Mutating a minibinder against a bacterial peptidase C39 domain-containing protein

The binder covers a surface made mostly of loops, with a short stretch of strand, where lysines and arginines lie beside tyrosines and an isoleucine. This surface belongs to a bacterial peptidase C39 domain-containing protein.

Target sequence: MKAVLQQETTGCAIACAAAISAIEYEAAKTVANRLRIHADDEALWSSTQPIRDLLKELGVKTAASEKTFTTWDNLPGCALISLKWHLEKGKPFWHWAIFVRTNKKSYVIDSNKSLKINYRTDFGRMNPKWFIEVYSR

Starting binder, a helical design of 70 residues: GGASEKEVLEYIKLIQANFMKQLEEFLEELKEAIEEGDEEKIEENIKAYISDFENTMDFTPEDILEIENQ

Backbone model:
């Protein structure tokens, strides 16, 4: 799966949807905006529903809810994961990323533009809170 | 195949920068664990760093370029 970089400060969810759907960031953003999903709408990002709605509109099925992260070996072959999960004034926030397992390698796609490499294998430091399984289209 | 020598060399530089960042973060977390006297945290940090170092060494520029060129 090829990484798509977020083009907006809070655009990690849209970038994940773009990567999963193999389309450009702006194409995924156009679909998101039709659903009234905007990267800069902070109220949206305390919930996992917006990324599921966006993926459904793009023709991608996902699990209906999050499952607690246990080990990297227990993850399905394609999963949305929550990185840097934390509370801000009692509200949860996190950074969306994608875990991918291929026949050769496992890696995490991280859309952050500040990263020098957007395919991560530093599994000991990422510490996801939970995951959402992504099914084949 | 298909990757240029220039593209491979650019990813080698980025991987080296990633190694330096991983080392810096590890040393900072290790220093904190030592100052706290938390032996379990010290062991966990060392194990995580060794594992992350091995995974970074095993994920080559050619692997990245193969993903990018699909």
């Amino acid at each position: 799966m090829k990484a798509v970089l977020q083009q907006e400060t809070t655009g990690c969810a849209i970038a994940c949807a773009a990567a999963i759907s193999a389309i450009e960031y702006e194409a995924a953003k156009t679909v998101a905006n039709r659903l009234r999903i905007h990267a800069d709408d902070e109220a949206l990002w305390s919930s996992t529903q917006p990324i599921r709605d966006l993926l459904k509109e793009l023709g991608v099925k996902t699990a209906a809810s999050e499952k607690t992260f246990t080990t990297w070996d227990n993850l399905p072959g394609c999963a949305l994961i929550s990185l840097k999960w934390h509370l801000e004034k009692g509200k949860p926030f996190w950074h969306w990323a994608i875990f991918v397992r291929t026949n050769k390698k496992s890696y995490v796609i991280d859309s952050n533009k500040s990263l020098k490499i957007n395919y991560r294998t530093d599994f000991g430091r990422m510490n996801p809170k939970w995951f959402i399984e992504v099914y084949s289209r | 195949g298909g990757a240029s020598e220039k593209e491979v060399l650019e990813y080698i530089k980025l991987i080296q920068a990633n190694f330096m960042k991983q080392l810096e973060e590890f040393l900072e977390e290790l220093k904190e664990a030592i100052e706290e006297g938390d032996e379990e945290k010290i062991e966990e940090n060392i194990k995580a760093y060794i594992s992350d170092f091995e995974n970074t060494m095993d994920f080559t520029p050619e692997d990245i370029l193969e993903i990018e060129n699909q």

All structures and changes in binding here are computed, and none has been checked by experiment. Each mutant is built on and compared with the template, the best design so far. Mutations are always in the binder; Met1, Lys2 and all residues numbered above 100 are the target's.

Asn55 in helix 2 hydrogen-bonds to the target's Thr121 backbone, and Asp63 in helix 3 forms a salt bridge with Lys105. Would Asn55Leu/Asp63Ser bind better or worse than the template? Far worse, by prediction, with no reliable placement on the target. Leucine's side chain cannot hydrogen-bond and serine is uncharged, so either loss may matter.

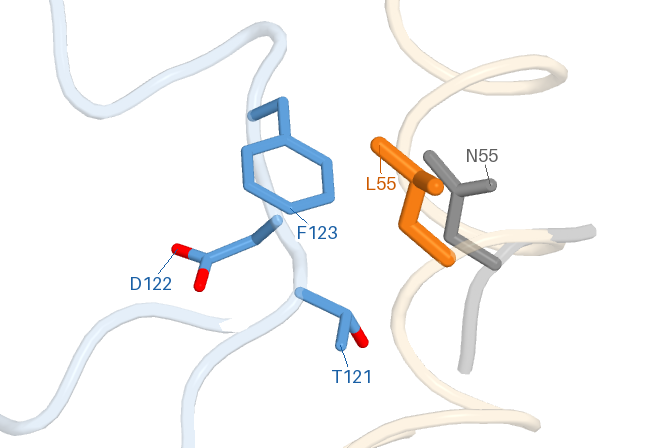
Asn55Leu laid onto the earlier pose near Thr121, Asp122 and Phe123, with the old side chain gray, the new one orange and target residues blue. Here and below, any dashes link polar atoms that lie close in one sampled model; the text follows the consensus of the predictions, so the two can differ.

Phe26 in helix 1 grazes Arg125, while Phe59, in a loop, rests against Lys105, Tyr107, Tyr119 and Thr121. Would Phe26His/Phe59Asn bind less well? Yes, it is predicted to bind far less well, and its position is uncertain. Losing the broad contact of Phe59 is the likelier cause.

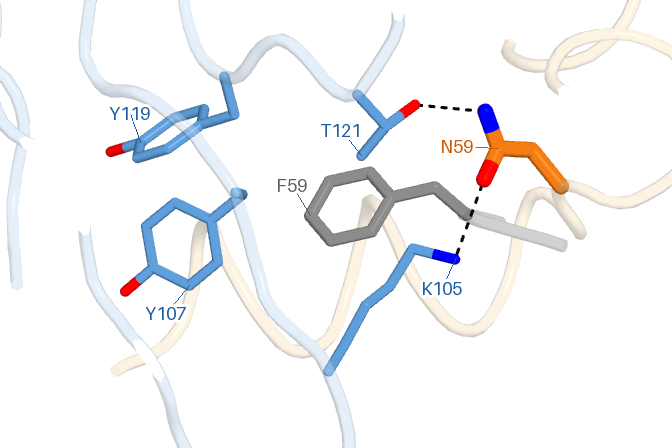
Phe59Asn with target Lys105, Tyr107, Tyr119 and Thr121.

Asp52 in helix 2 hydrogen-bonds to the backbone of Phe123 and Gly124, and Ile67 in helix 3 lies against Tyr107 and Tyr119. Could Asp52Gln/Ile67Met cost the binder some grip? Yes, the modelled grip loosens greatly, leaving no dependable pose. Glutamine may fit the backbone poorly, or methionine may be too flexible for the tyrosines.

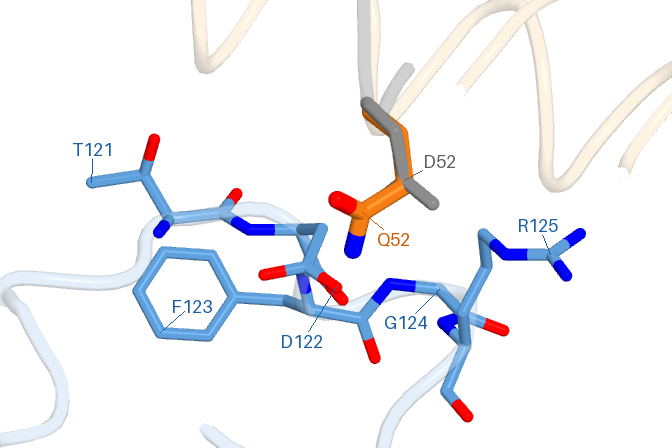
Asp52Gln laid onto the earlier pose beside target Thr121 through Arg125.

Weaker or stronger: Phe59Arg/Glu68Met, which replaces the ring beside Lys105 and a helix 3 glutamate that touches Lys2 and hydrogen-bonds to Tyr119? Much weaker, as computed, with no trustworthy docking. Arginine may be repelled by Lys105, and methionine gives up the glutamate's hydrogen-bonding group.

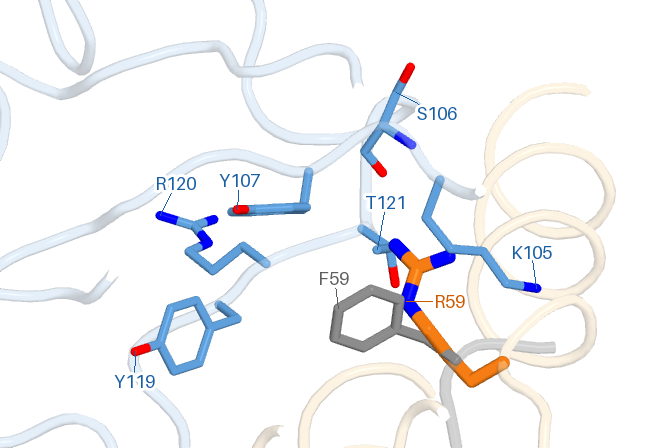
Phe59Arg laid onto the earlier pose near target Lys105, Tyr107, Tyr119 and Thr121.

Phe26 brushes Arg125, and Asp58 in helix 2 hydrogen-bonds through its backbone to Lys105. Is Phe26Ile/Asp58Ser a better, worse or equivalent binder? A far worse one, by prediction. Ile26 contacts Arg125, Ser58 keeps the backbone bond and binder Gln22 meets Asp122, but Asp63 loses its salt bridge to Lys105. These changes hardly explain so large a drop.

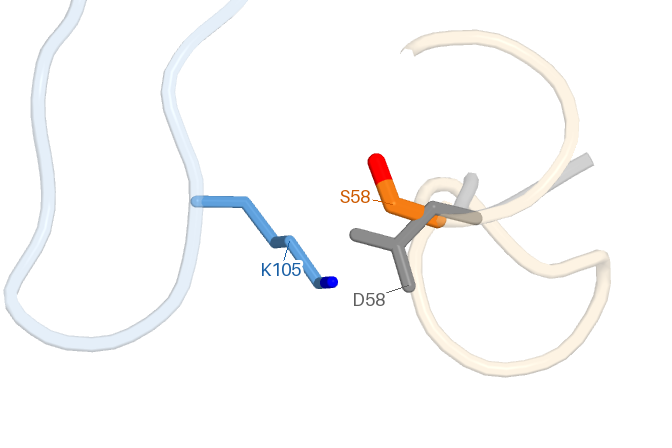
Asp58Ser with target Lys105.

Ile67 and Glu68 both lean on the target's Tyr119. Would Ile67Tyr/Glu68Met bind better or worse than the template? The expected binding is far worse, and no clear pose emerges. The bulkier ring may crowd the target's tyrosines, or the glutamate's hydrogen bond may be missed.

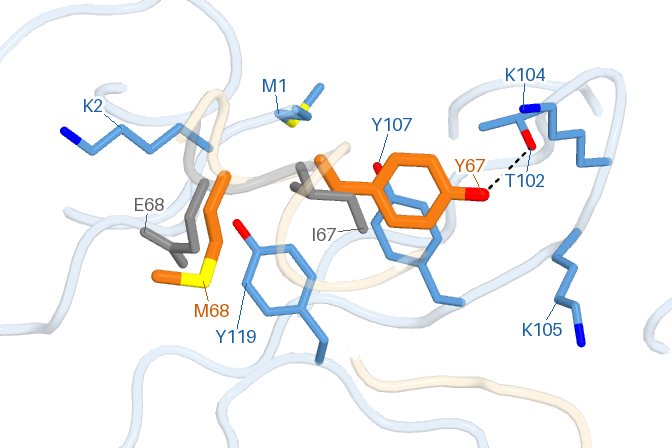
Ile67Tyr/Glu68Met with target Lys2, Tyr107, Tyr119 and their neighbors.

Glu29 in helix 1 pairs with Arg125, and Ile64 in helix 3 sits against Ile117 and Tyr119. Would Glu29Gln/Ile64Glu bind less well? Yes, far less well in the prediction, which cannot place it reliably. Removing a salt bridge and putting charge against a hydrophobic patch could both hurt.

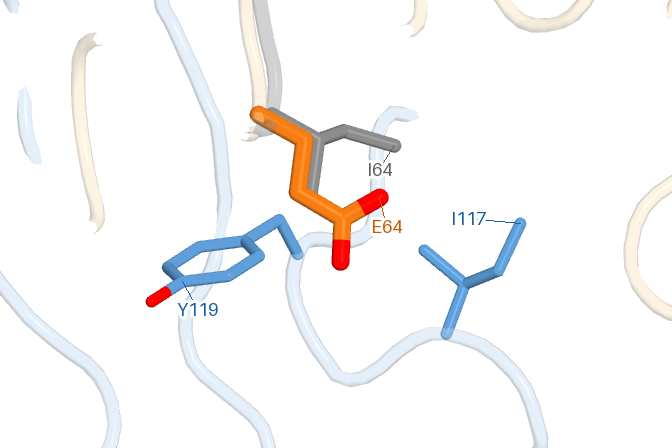
Ile64Glu with target Ile117 and Tyr119.

In helix 1, Ala17 touches Lys116 and Glu25 forms a salt bridge with Arg125. Could Ala17Leu/Glu25Asp cost some grip? No, the predicted grip tightens, and this mutant becomes the template. Leu17 still meets Lys116, while Asp25 has no lasting contact. Leucine plausibly covers more of the lysine's hydrocarbon stem, although neither mutation is tested alone.

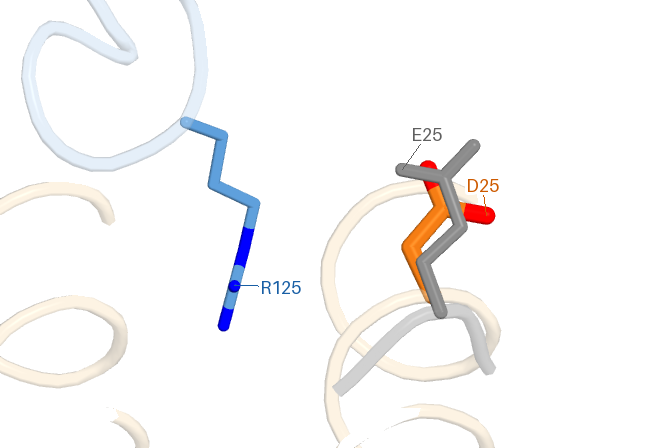
Glu25Asp with target Arg125.

Weaker or stronger: Thr56Gln/Gln70Leu, where Thr56 in helix 2 skims Thr121 and the terminal Gln70 skims Met1? Neither, as modelled, so the template stays. Gln56 lightly touches Thr121 and Asp122, Leu70 finds no steady partner, and Glu68 loses its Lys2 contact and Tyr119 hydrogen bond. Those interactions seem dispensable here.

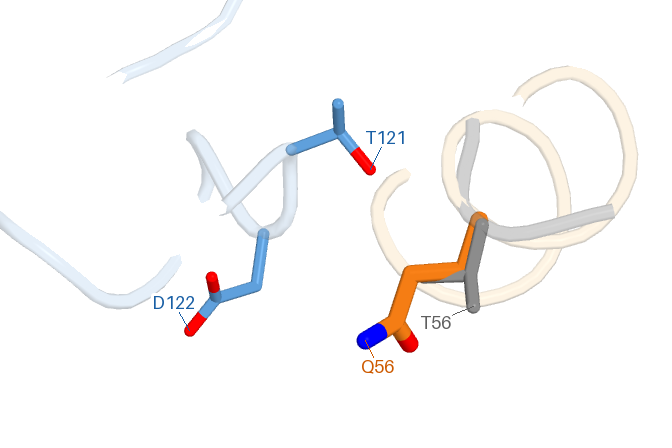
Thr56Gln with target Thr121 and Asp122.

Glu66 in helix 3 pairs with Lys104, next to Ile67 on the target's tyrosines. Is Glu66Pro/Ile67Ala better, worse or equivalent? It is computed to be far worse, with no credible pose. Proline removes the charge and probably disturbs the helix, while alanine offers the tyrosines little surface.

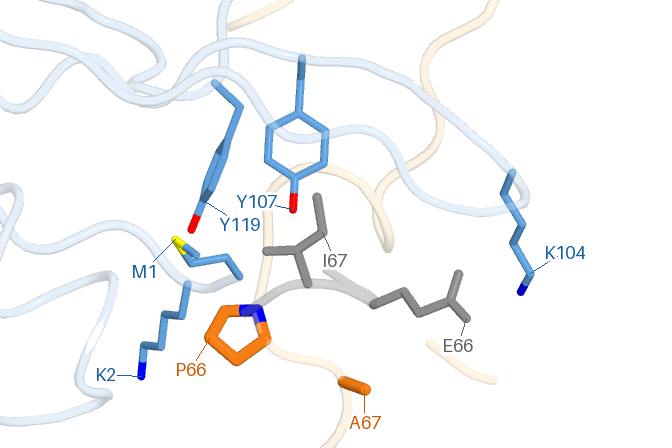
Glu66Pro/Ile67Ala laid onto the earlier pose near target Lys104, Tyr107 and Tyr119.

Gln22 in helix 1 just reaches Asp122, and Glu68 contacts Lys2 and Tyr119. Would Gln22Lys/Glu68Gln bind better or worse than the template? Far worse, by prediction. Lys22 gains a salt bridge with Asp122 but sits near the positive Arg120, and Gln68 touches only Tyr119, without a hydrogen bond. A more positive binder may suit this basic surface poorly.

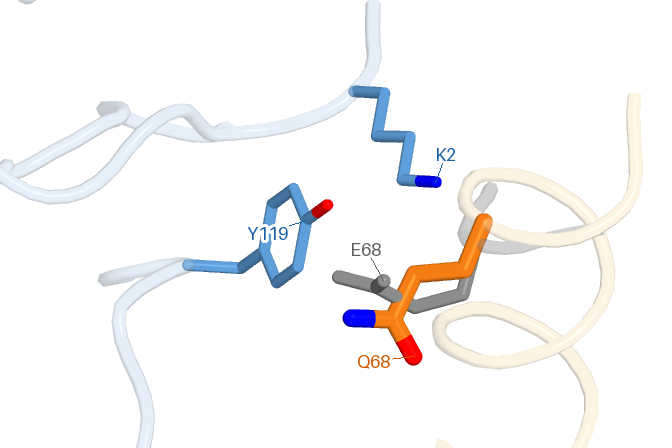
Glu68Gln with target Lys2 and Tyr119.

Lys21 in helix 1 has no stable target contact, and the Asp58 backbone bonds to Lys105. Would Lys21Gln/Asp58Ser bind less well? No, it is predicted to bind better and becomes the template. Gln21 meets Leu115 and Lys116, bonding to the latter's backbone, and Ser58 bonds to Lys105. The binder shifts, bringing Leu14 onto Tyr119 and Leu17 and Asn18 onto Ile117, while Ile15 leaves Ile117 and Phe59 leaves Tyr107. Since Asp58Ser also appears in an earlier losing pair, Gln21 may be the main contributor, but it is not isolated.

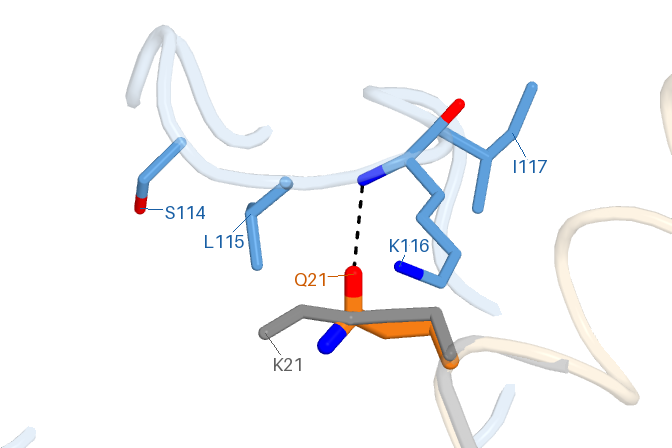
Lys21Gln with target Ser114 through Ile117, the old binder laid onto the new pose.

Leu17 now lies against Lys116 and Ile117, and Gln22 against Asp122. Could Leu17Ala/Gln22Met cost some grip? Yes, the computed grip loosens. Ala17 reaches only Lys116, Met22 scarcely meets Asp122, and nearby contacts go, including the bond from Asn18 to the Thr121 backbone. This fits a preference for bulk at 17, though Met22 may share the blame.

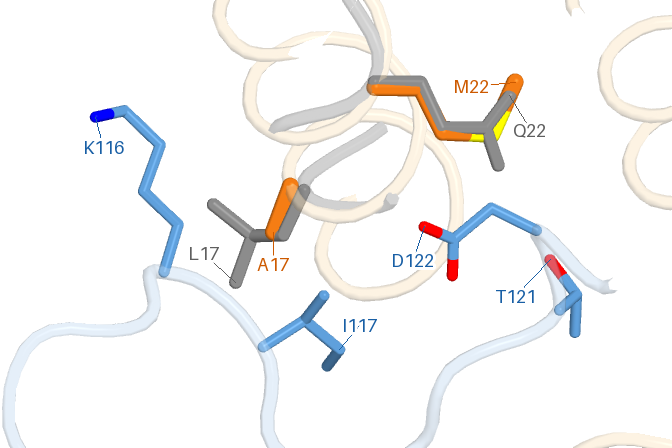
Leu17Ala/Gln22Met with target Lys116, Ile117, Thr121 and Asp122.

Leu14 in helix 1 touches Tyr119, while Glu68 by now has no steady partner. Weaker or stronger: Leu14Phe/Glu68Tyr? Stronger, by prediction, and both mutations join the template. Phe14 spans Ile117, Tyr119 and Thr121, and Tyr68 also rests on Tyr119. The added aromatic contact probably outweighs the links that Glu66 and Gln70 lose with Thr102.

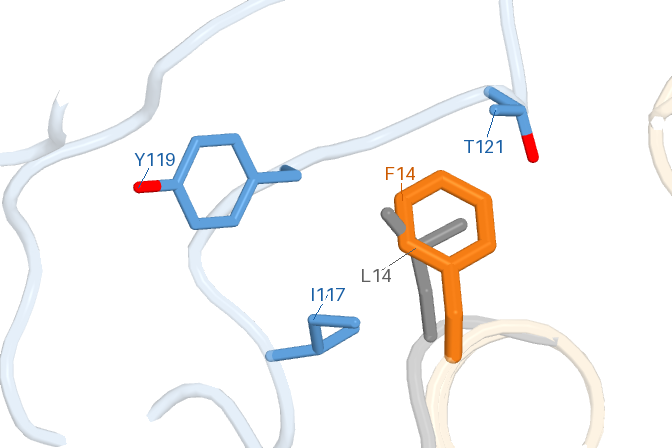
Leu14Phe with target Ile117, Tyr119 and Thr121.

Asn18 in helix 1 touches Ile117 and hydrogen-bonds to Tyr119 and Thr121, and Gln70 shares a backbone bond with Met1. Is Asn18Ser/Gln70Asn better, worse or equivalent? Equivalent, as computed, and the template stays. Ser18 only brushes Ile117 and Tyr119, and Asn70 only brushes Met1. The contacts do not explain why losing those bonds costs so little.

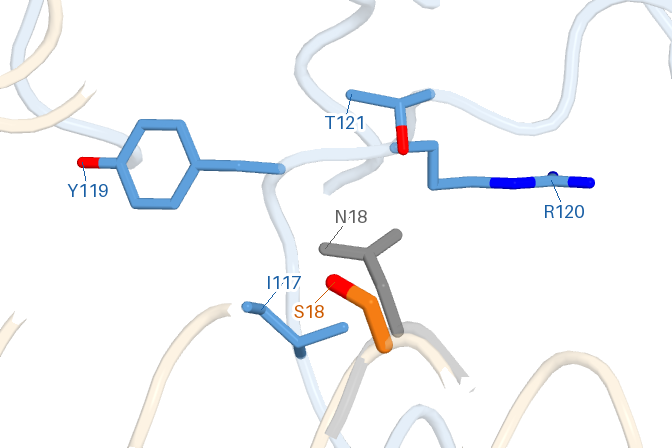
Asn18Ser with target Ile117, Tyr119, Arg120 and Thr121.

Phe59 rests on Lys105 and Thr121, and Gln70 holds its backbone bond to Met1. Would Phe59Tyr/Gln70Asn bind better or worse than the template? Neither; predicted binding is about the same, and the pair is not kept. Tyr59 retains both contacts and adds a bond to the Ser106 backbone, while Asn70 keeps the Met1 bond. The ring seems to matter more than the hydroxyl.

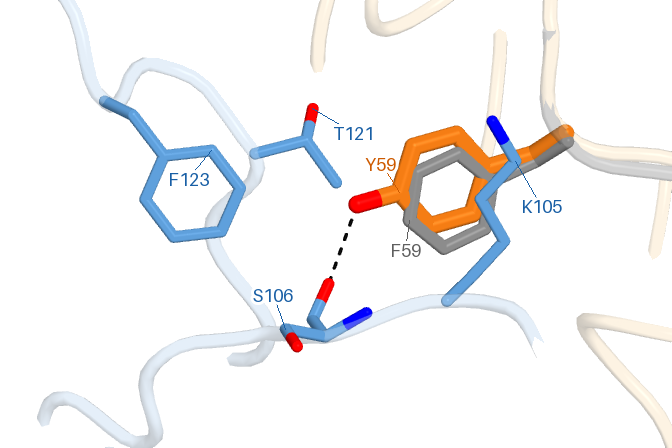
Phe59Tyr with target Lys105, Ser106, Thr121 and Phe123.

Asn18 bonds to Tyr119 and Thr121, and Glu62 in helix 3 grazes Lys104. Would Asn18Phe/Glu62Asn bind less well? Yes, it is expected to bind less well. Phe18 contacts Ile117, Tyr119 and Thr121 without hydrogen bonds, and Asn62 has no steady partner. Phe14 loses Thr121 and Leu17 loses Lys116. Since serine is tolerated at 18, crowding is a likelier reason than the missing bonds.

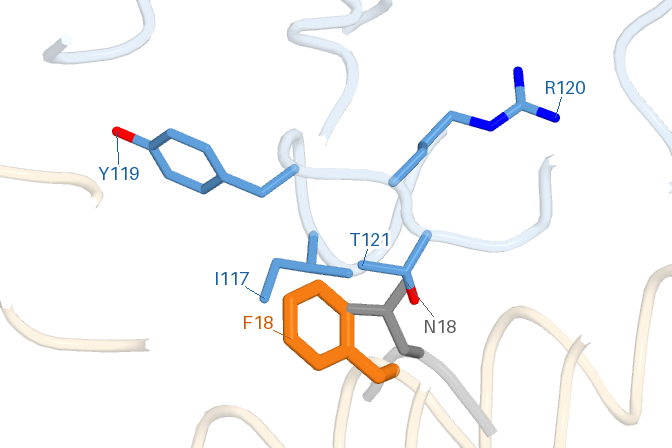
Asn18Phe with target Ile117, Tyr119, Arg120 and Thr121.

The best design carries Leu14Phe/Ala17Leu/Lys21Gln/Glu25Asp/Asp58Ser/Glu68Tyr. It is predicted to bind far better than the start, with a confidently modelled interface.

Final sequence: GGASEKEVLEYIKFIQLNFMQQLEDFLEELKEAIEEGDEEKIEENIKAYISDFENTMSFTPEDILEIYNQ

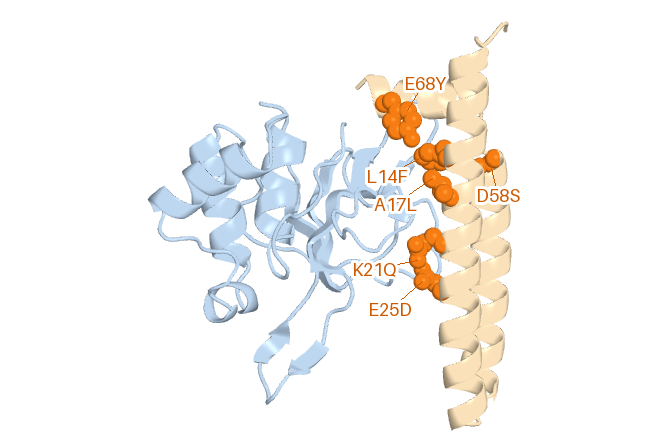
The final complex, with the target pale blue, the binder pale orange and side chains that differ from the start as orange spheres.

What does this target want from a binder? Because mutations come in pairs, single-position preferences are inferences. The predictions favor large hydrophobic or aromatic side chains over Lys116, Ile117 and Tyr119, supplied by Phe14, Leu17 and Tyr68, along with Ile67 against the tyrosines and an aromatic ring at 59 beside Lys105. They also favor polar groups that reach the target's backbone, as Gln21, Asp52 and Asn55 do, and acids at 29 and 52 near Arg125. Position 18 accepts asparagine or serine, and 56 and 70 tolerate the changes tried. The predictions weigh against positive charge at 22 or 59, an acid at 64, a bulky ring at 18 and proline within helix 3.